Engineer: The target is a SET domain-containing protein from the Parcubacteria group, possibly just one domain of it, and the design is a 78-residue minibinder.

Target sequence: MARPHRPPQFKLRTRKSAAGIGLYAEEAIPKNRFVIEYWGKLVSDARAEKILGKYLFDLENGKHIAGGTRKNIARYINHSCRPNCESRTVGNRVYIFSIKKIKAGDELTYDYGEEYFDGFIKEVGCRCVKCA

Starting design: SEERRRAFRELKRVMMEYAREAKEELEREGFSPDNVERALRRAVERLRRYAEERGIEITEEDVQELAEAFVDYILRGQ

Here is the predicted structure of the unmutated complex.
Amino acid sequence: MARPHRPPQFKLRTRKSAAGIGLYAEEAIPKNRFVIEYWGKLVSDARAEKILGKYLFDLENGKHIAGGTRKNIARYINHSCRPNCESRTVGNRVYIFSIKKIKAGDELTYDYGEEYFDGFIKEVGCRCVKCA
Amino acid sequence: SEERRRAFRELKRVMMEYAREAKEELEREGFSPDNVERALRRAVERLRRYAEERGIEITEEDVQELAEAFVDYILRGQ
Repeated sequence: MARPHRPPQFKLRTRKSAAGIGLYAEEAIPKNRFVIEYWGKLVSDARAEKILGKYLFDLENGKHIAGGTRKNIARYINHSCRPNCESRTVGNRVYIFSIKKIKAGDELTYDYGEEYFDGFIKEVGCRCVKCA
Repeated sequence: SEERRRAFRELKRVMMEYAREAKEELEREGFSPDNVERALRRAVERLRRYAEERGIEITEEDVQELAEAFVDYILRGQ
């Protein structure tokens, strides 16, 4: 049975950024709100190794989310060492929350280092444009 | 088995009641990620205690599925 996902709570749009493509707020987002789910098919770790691409979210429970689908615009949220969002993993689902007020036109970001606790890039330091 | 399916449905019913209670509290406290996570941890602890007191086996997969249902309920409209 297809897994449900929670749709975005706010108007968002992809746009070009210094890091390539980023996800931007189209309206103000208050602090401490659910914003969007990082969504995709649930795949085993073995299956994930066969998937060529950069949009895999390691759930650290033997599974990954294959987030390379076009419907998962959360894949475009870039890293920042001073982010305005945080991700939280619950079971096999990943939710993105605002942790500051985000103005219309602002880029959404989270700290990929904090995501390491729940699965992504282990050996890489901050790669945001300002820190690289 | 039918007994395990019935037990899971009971656990889900209980967890969803915890979710309803937690959502009311969060509407007053705010839906910060820390508050949501704390509410979830409390609900999982209560659920494990409920299961233990009644001799209901609860697996890690059960807890993961019920935690997802809990958070999904809480975040509706938020």

Where does the binder sit?

Analyst: Mostly against the target's strands, covering Phe34, Val90, Tyr95 and Phe97, with Arg88 and Arg93 alongside. Target loops add Arg6, Gly91 and Asn92. The binder meets this surface mainly with its second and third helices. All the structures here, and every gain, loss or lack of change, are computed estimates rather than measurements.

Engineer: Each mutant is made from the current lead and compared with it, beginning with the starting design. What does P33I/V71R do?

Analyst: It is predicted to destabilize the complex severely. The binder's Pro33 rests against target Arg88 and Phe97, and its Val71 against Val90 and Tyr95, but the mutant has no reliable placement. Both side chains grow, and one brings positive charge to a hydrophobic contact, so either could be responsible.

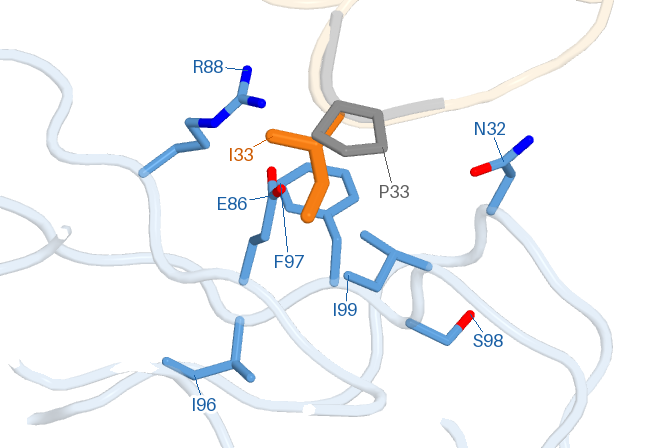
P33I overlaid on the earlier pose near target Glu86, Arg88 and Phe97, with the old side chain gray, the new one orange and target residues blue. Throughout, dashed lines are the polar contacts of just the one model drawn; the text counts only contacts that most of the models share.

Engineer: What about E68D, in the third helix?

Analyst: Predicted affinity is much lower. The binder's Glu68 lies against target Gly91 and Arg93 and hydrogen-bonds to the backbone of Asn92. Aspartate only grazes that region, although binder Gln64 gains a hydrogen bond to Asn92. The charge is unchanged, so the shorter reach probably matters.

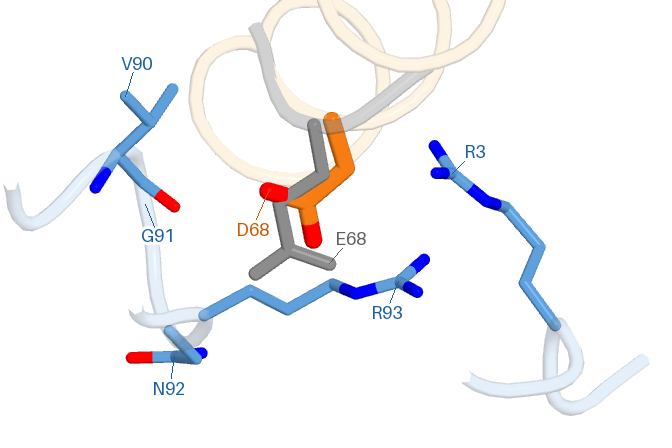
E68D with target Gly91, Asn92 and Arg93.

Engineer: And E68K?

Analyst: That is expected to hurt badly, and the binding arrangement becomes uncertain. Lysine has the length, but it cannot accept a hydrogen bond as glutamate does, and target Arg93 would likely repel it.

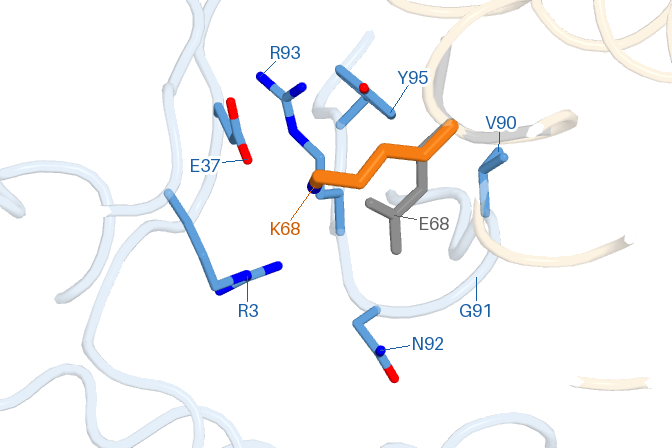
E68K overlaid on the earlier pose near target Arg3, Asn92 and Arg93.

Engineer: How does S32D/E68K compare?

Analyst: It is computed to be strongly unfavorable, with no dependable model of the complex. The binder's Ser32 sits in a loop against target Asn32. Since E68K alone is so damaging, this says little about aspartate there.

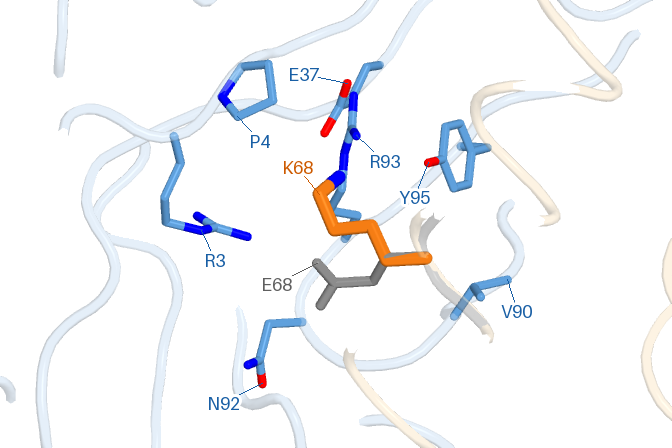
E68K from the double mutant, overlaid on the earlier pose near target Arg3 and Arg93.

Engineer: What happens with Q78D, at the binder's C-terminus?

Analyst: Predicted affinity is lower. Gln78 makes a backbone hydrogen bond with target Gln9, whereas aspartate keeps no lasting contact. The different side chain may shift how the tail lies.

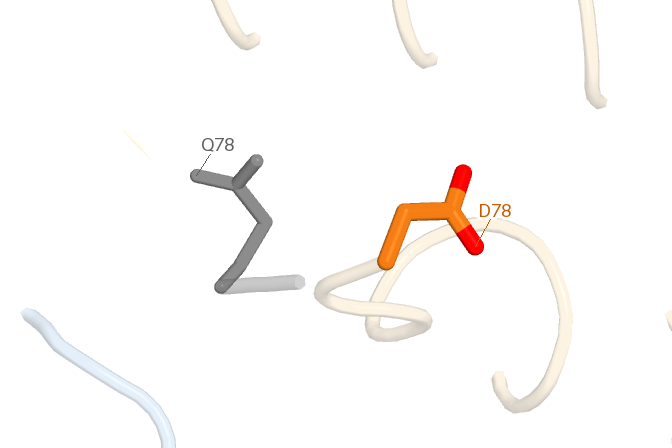
Q78D with the old binder overlaid on the new pose, and no target residue close enough to be drawn.

Engineer: And P33A, at the start of the second helix?

Analyst: It is predicted to stabilize the complex, and becomes the current lead. Alanine keeps proline's contacts with target Arg88 and Phe97, though the backbone hydrogen bond to Arg88 goes. Binder Asp72 gains contact with target Arg3 and loses its backbone hydrogen bond to Arg6. These exchanges don't clearly explain the gain, but a smaller residue may let the helix settle more comfortably.

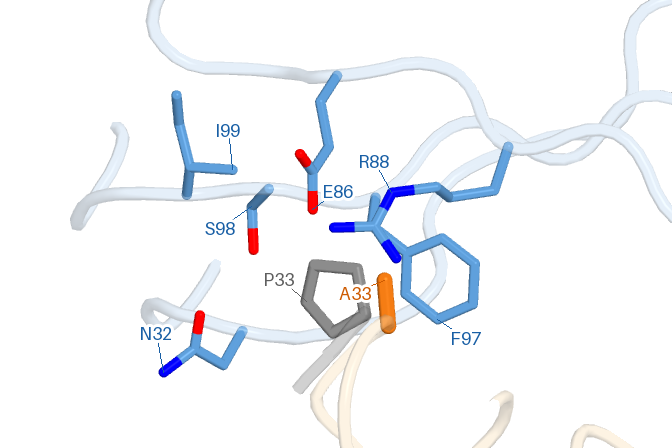
P33A with target Glu86, Arg88 and Phe97.

Engineer: With Ala33 in place, what does E68K do?

Analyst: Predicted affinity falls steeply, and the binder has no clear position on the target. In this lead, Glu68 also forms a salt bridge with target Arg3, so lysine would put positive charge near both Arg3 and Arg93.

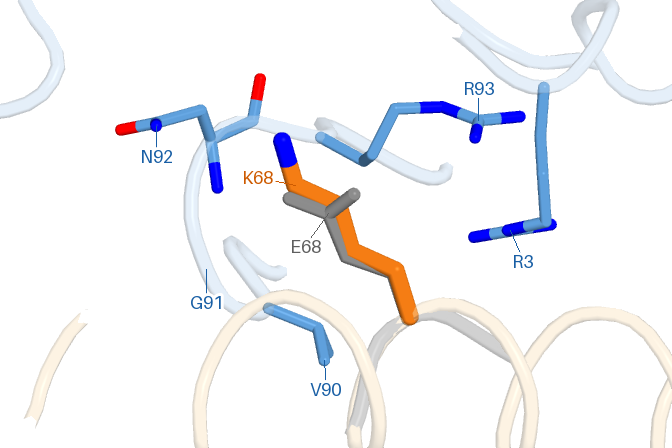
E68K overlaid on the earlier pose beside target Arg3, Gly91 and Arg93.

Engineer: What about F31I/A67D?

Analyst: The pair is expected to hurt greatly. The binder's Phe31 only brushes target Asn32 and Phe97, and its Ala67 brushes Val90, yet the mutant cannot be placed reliably. Those light contacts explain little. Losing the aromatic ring might disturb the binder's fold, or aspartate might be poorly tolerated beside hydrophobic Val90.

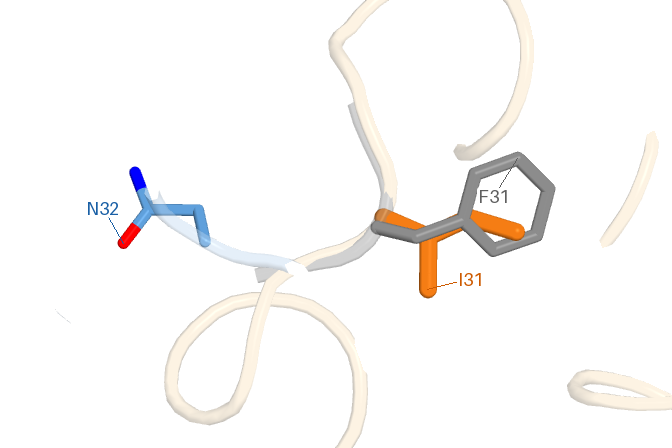
F31I near target Asn32.

Engineer: How does D34L fare?

Analyst: It is computed to be unfavorable. The binder's Asp34 forms a salt bridge with target Arg88, and leucine finds no consistent contact to replace it. Binder Gln78 also loses a backbone hydrogen bond with target Arg33. Position 34 seems to contribute through charge pairing.

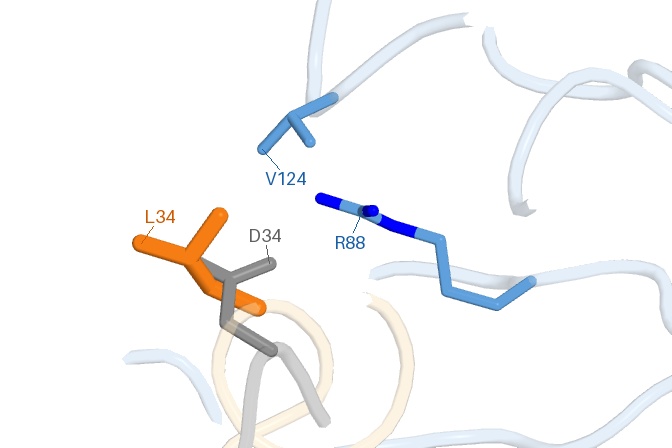
D34L with target Arg88 and Val124.

Engineer: And E68Q?

Analyst: Predicted affinity is far lower, with no trustworthy binding arrangement. Glutamine has nearly glutamate's shape and can still hydrogen-bond, but cannot form the salt bridge with target Arg3. That suggests the negative charge itself matters.

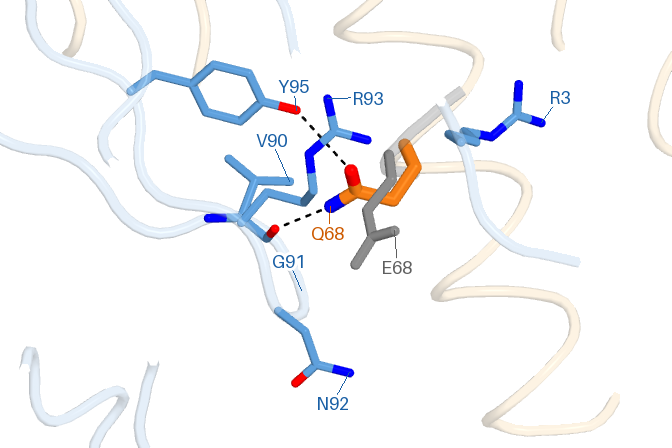
E68Q with target Arg3, Asn92 and Arg93.

Engineer: What does L75Y do, in the third helix?

Analyst: It is predicted to destabilize the complex substantially. The binder's Leu75 nestles against target Phe34, Tyr95 and Phe97, while the tyrosine mutant has no well-defined placement. A larger, rigid ring with a polar hydroxyl probably fits this aromatic patch poorly.

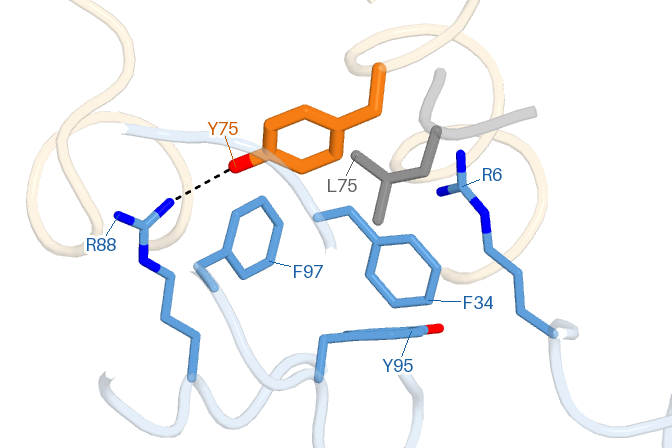
L75Y with target Phe34, Tyr95 and Phe97.

Engineer: What about S32K/E37Q?

Analyst: That combination is computed to be very unfavorable. Lys32 still touches target Asn32, as serine does. In the second helix, Glu37's salt bridge with target Arg88 gives way to a hydrogen bond from glutamine. Binder Asp72 also loses contact with target Arg3 and regains its backbone hydrogen bond to Arg6. Making the binder more positive against an arginine-rich surface may be costly, but the two mutations can't be separated.

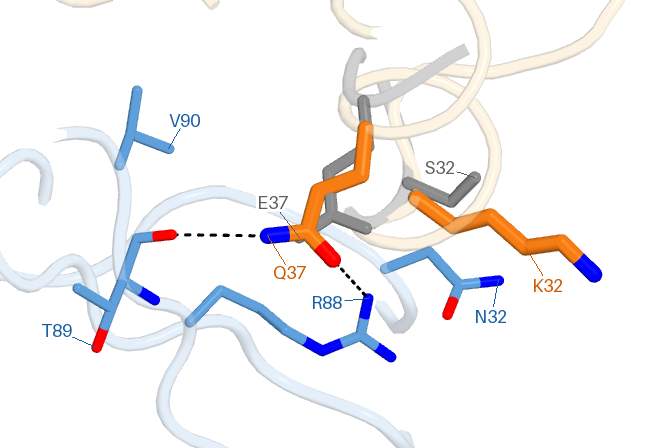
S32K/E37Q with target Asn32, Arg88 and Val90.

Engineer: And D72Q, in the third helix?

Analyst: It is expected to hurt a great deal. The binder's Asp72 forms salt bridges with target Arg3 and Arg6, and with glutamine the modelled arrangement becomes unreliable. A neutral amide is probably a poor substitute for an acid among these arginines.

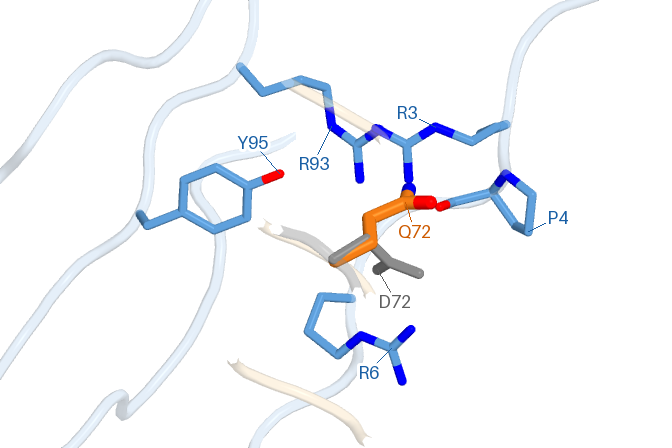
D72Q overlaid on the earlier pose near target Arg3, Arg6 and Arg93.

Engineer: How does E68D behave in the Ala33 lead?

Analyst: Predicted affinity is lower. Aspartate touches target Arg93 but gives up the Arg3 salt bridge, the Gly91 contact and the hydrogen bond to Asn92. Binder Leu40 also loses contact with target Val90. Charge without reach again appears insufficient.

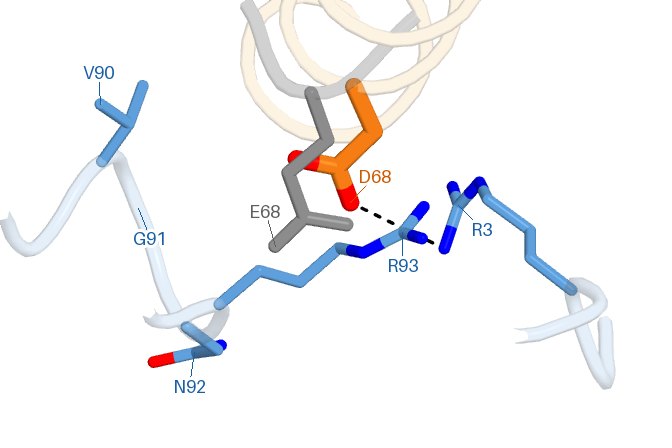
E68D with target Arg3, Gly91, Asn92 and Arg93.

Engineer: What about E68K/D72E?

Analyst: Together they are predicted to destabilize the complex severely. Binder Glu68 and Asp72 both pair with target arginines in the lead, whereas the mutant has no credible placement. E68K does this alone, so it masks any effect of D72E.

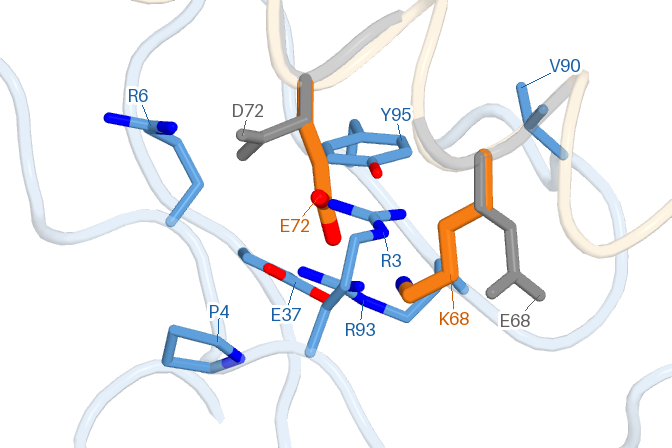
E68K/D72E overlaid on the earlier pose near target Arg3, Arg6 and Arg93.

Engineer: And D72E by itself?

Analyst: Predicted affinity is higher, so this is now the current lead, with Ala33 retained. Glutamate lets go of target Arg3, keeps the Arg6 salt bridge and forms one with Arg93. It also hydrogen-bonds to Tyr95 and makes a backbone hydrogen bond with Arg6. Meanwhile, binder Arg76 no longer sits close to the like charge of target Arg6. The extra methylene seems to carry the acid to better partners.

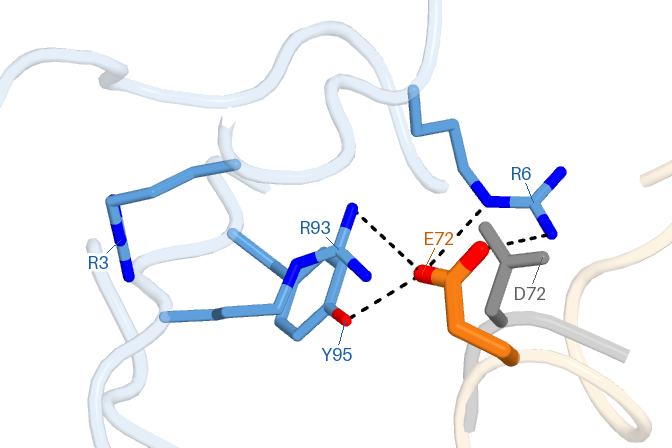
D72E with target Arg3, Arg6, Arg93 and Tyr95.

Engineer: What does S32E/R76A do?

Analyst: It is computed to be unfavorable. Glu32 keeps serine's contact with target Asn32 and adds a hydrogen bond to it, while binder position 76 only skims target Arg6 as either arginine or alanine. The contacts don't account for the loss, and neither mutation can be singled out.

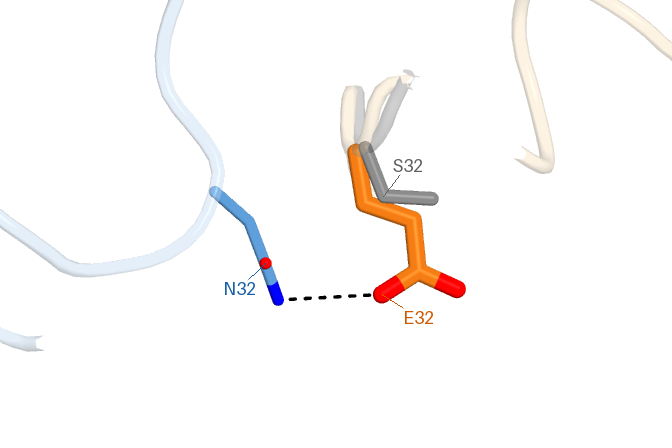
S32E near target Asn32, with the old binder overlaid on the new pose.

Engineer: How about A33L?

Analyst: Predicted affinity drops sharply. Leucine keeps alanine's contacts with target Arg88 and Phe97 and also reaches Glu86. However, binder Asp34 loses its salt bridge with Arg88, even as it escapes the nearby negative charge of Glu86. The bulk probably pushes this end of the helix out of position.

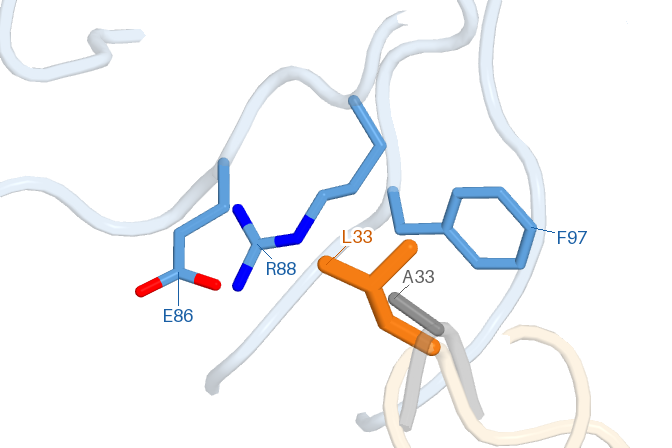
A33L with target Glu86, Arg88 and Phe97.

Engineer: And E37M/Q64D?

Analyst: The pair is expected to help, and it becomes the current lead. Met37 gives up glutamate's salt bridge with target Arg88 but lies against both Arg88 and Val90. In the third helix, Asp64 touches target Gly91 just as glutamine does. Methionine may suit the nonpolar surface of Val90 and the arginine's stem, and aspartate may suit the positive surroundings, but neither can take sole credit.

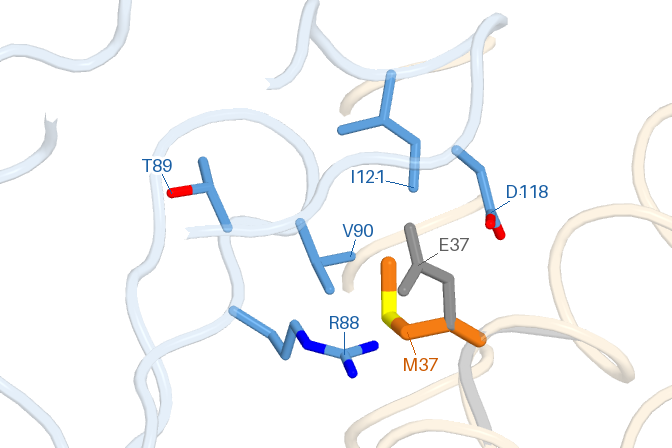
E37M near target Arg88 and Val90, with the old binder overlaid on the new pose.

Engineer: Which design is best overall?

Analyst: That one, carrying P33A/E37M/Q64D/D72E. Its predicted affinity is much higher than the starting design's, and its interface is modelled with confidence.

Final design: SEERRRAFRELKRVMMEYAREAKEELEREGFSADNVMRALRRAVERLRRYAEERGIEITEEDVDELAEAFVEYILRGQ

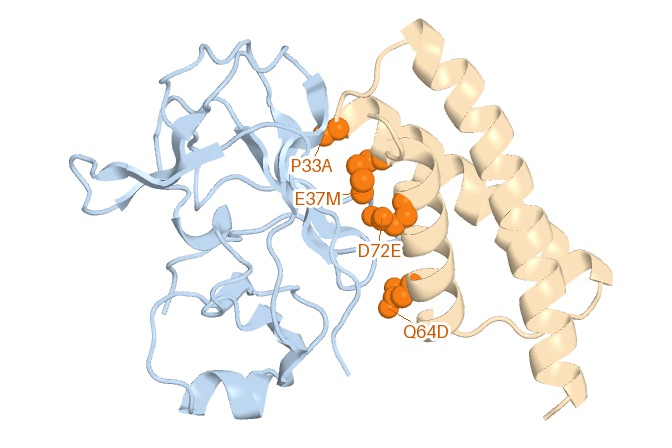
The whole final complex, with the target pale blue, the binder pale orange and the side chains that differ from the start as orange spheres.

Engineer: So what does this target want from a binder?

Analyst: The predictions favor a closely fitted hydrophobic center bordered by acids that reach the target's arginines. On the binder's third helix, that means glutamate at 68, by target Asn92 and Arg93, and at 72, by Arg6, Arg93 and Tyr95. Length and charge both appear to count, since aspartate and glutamine do worse at each. Leu75 covers the target's aromatic patch, with Val71 and Leu40 against Val90, though those two are never varied alone.

On the second helix, the predictions favor small alanine at 33, against target Arg88 and Phe97, and aspartate at 34 to pair with Arg88. Methionine at 37 is favored together with aspartate at 64, so that particular salt bridge to Arg88 appears dispensable. At the tail, glutamine is preferred to aspartate at 78, so acids don't help everywhere.

Above all, the predictions argue against reversing the charge at 68, neutralizing 68 or 72, and adding bulk at 33 or 75.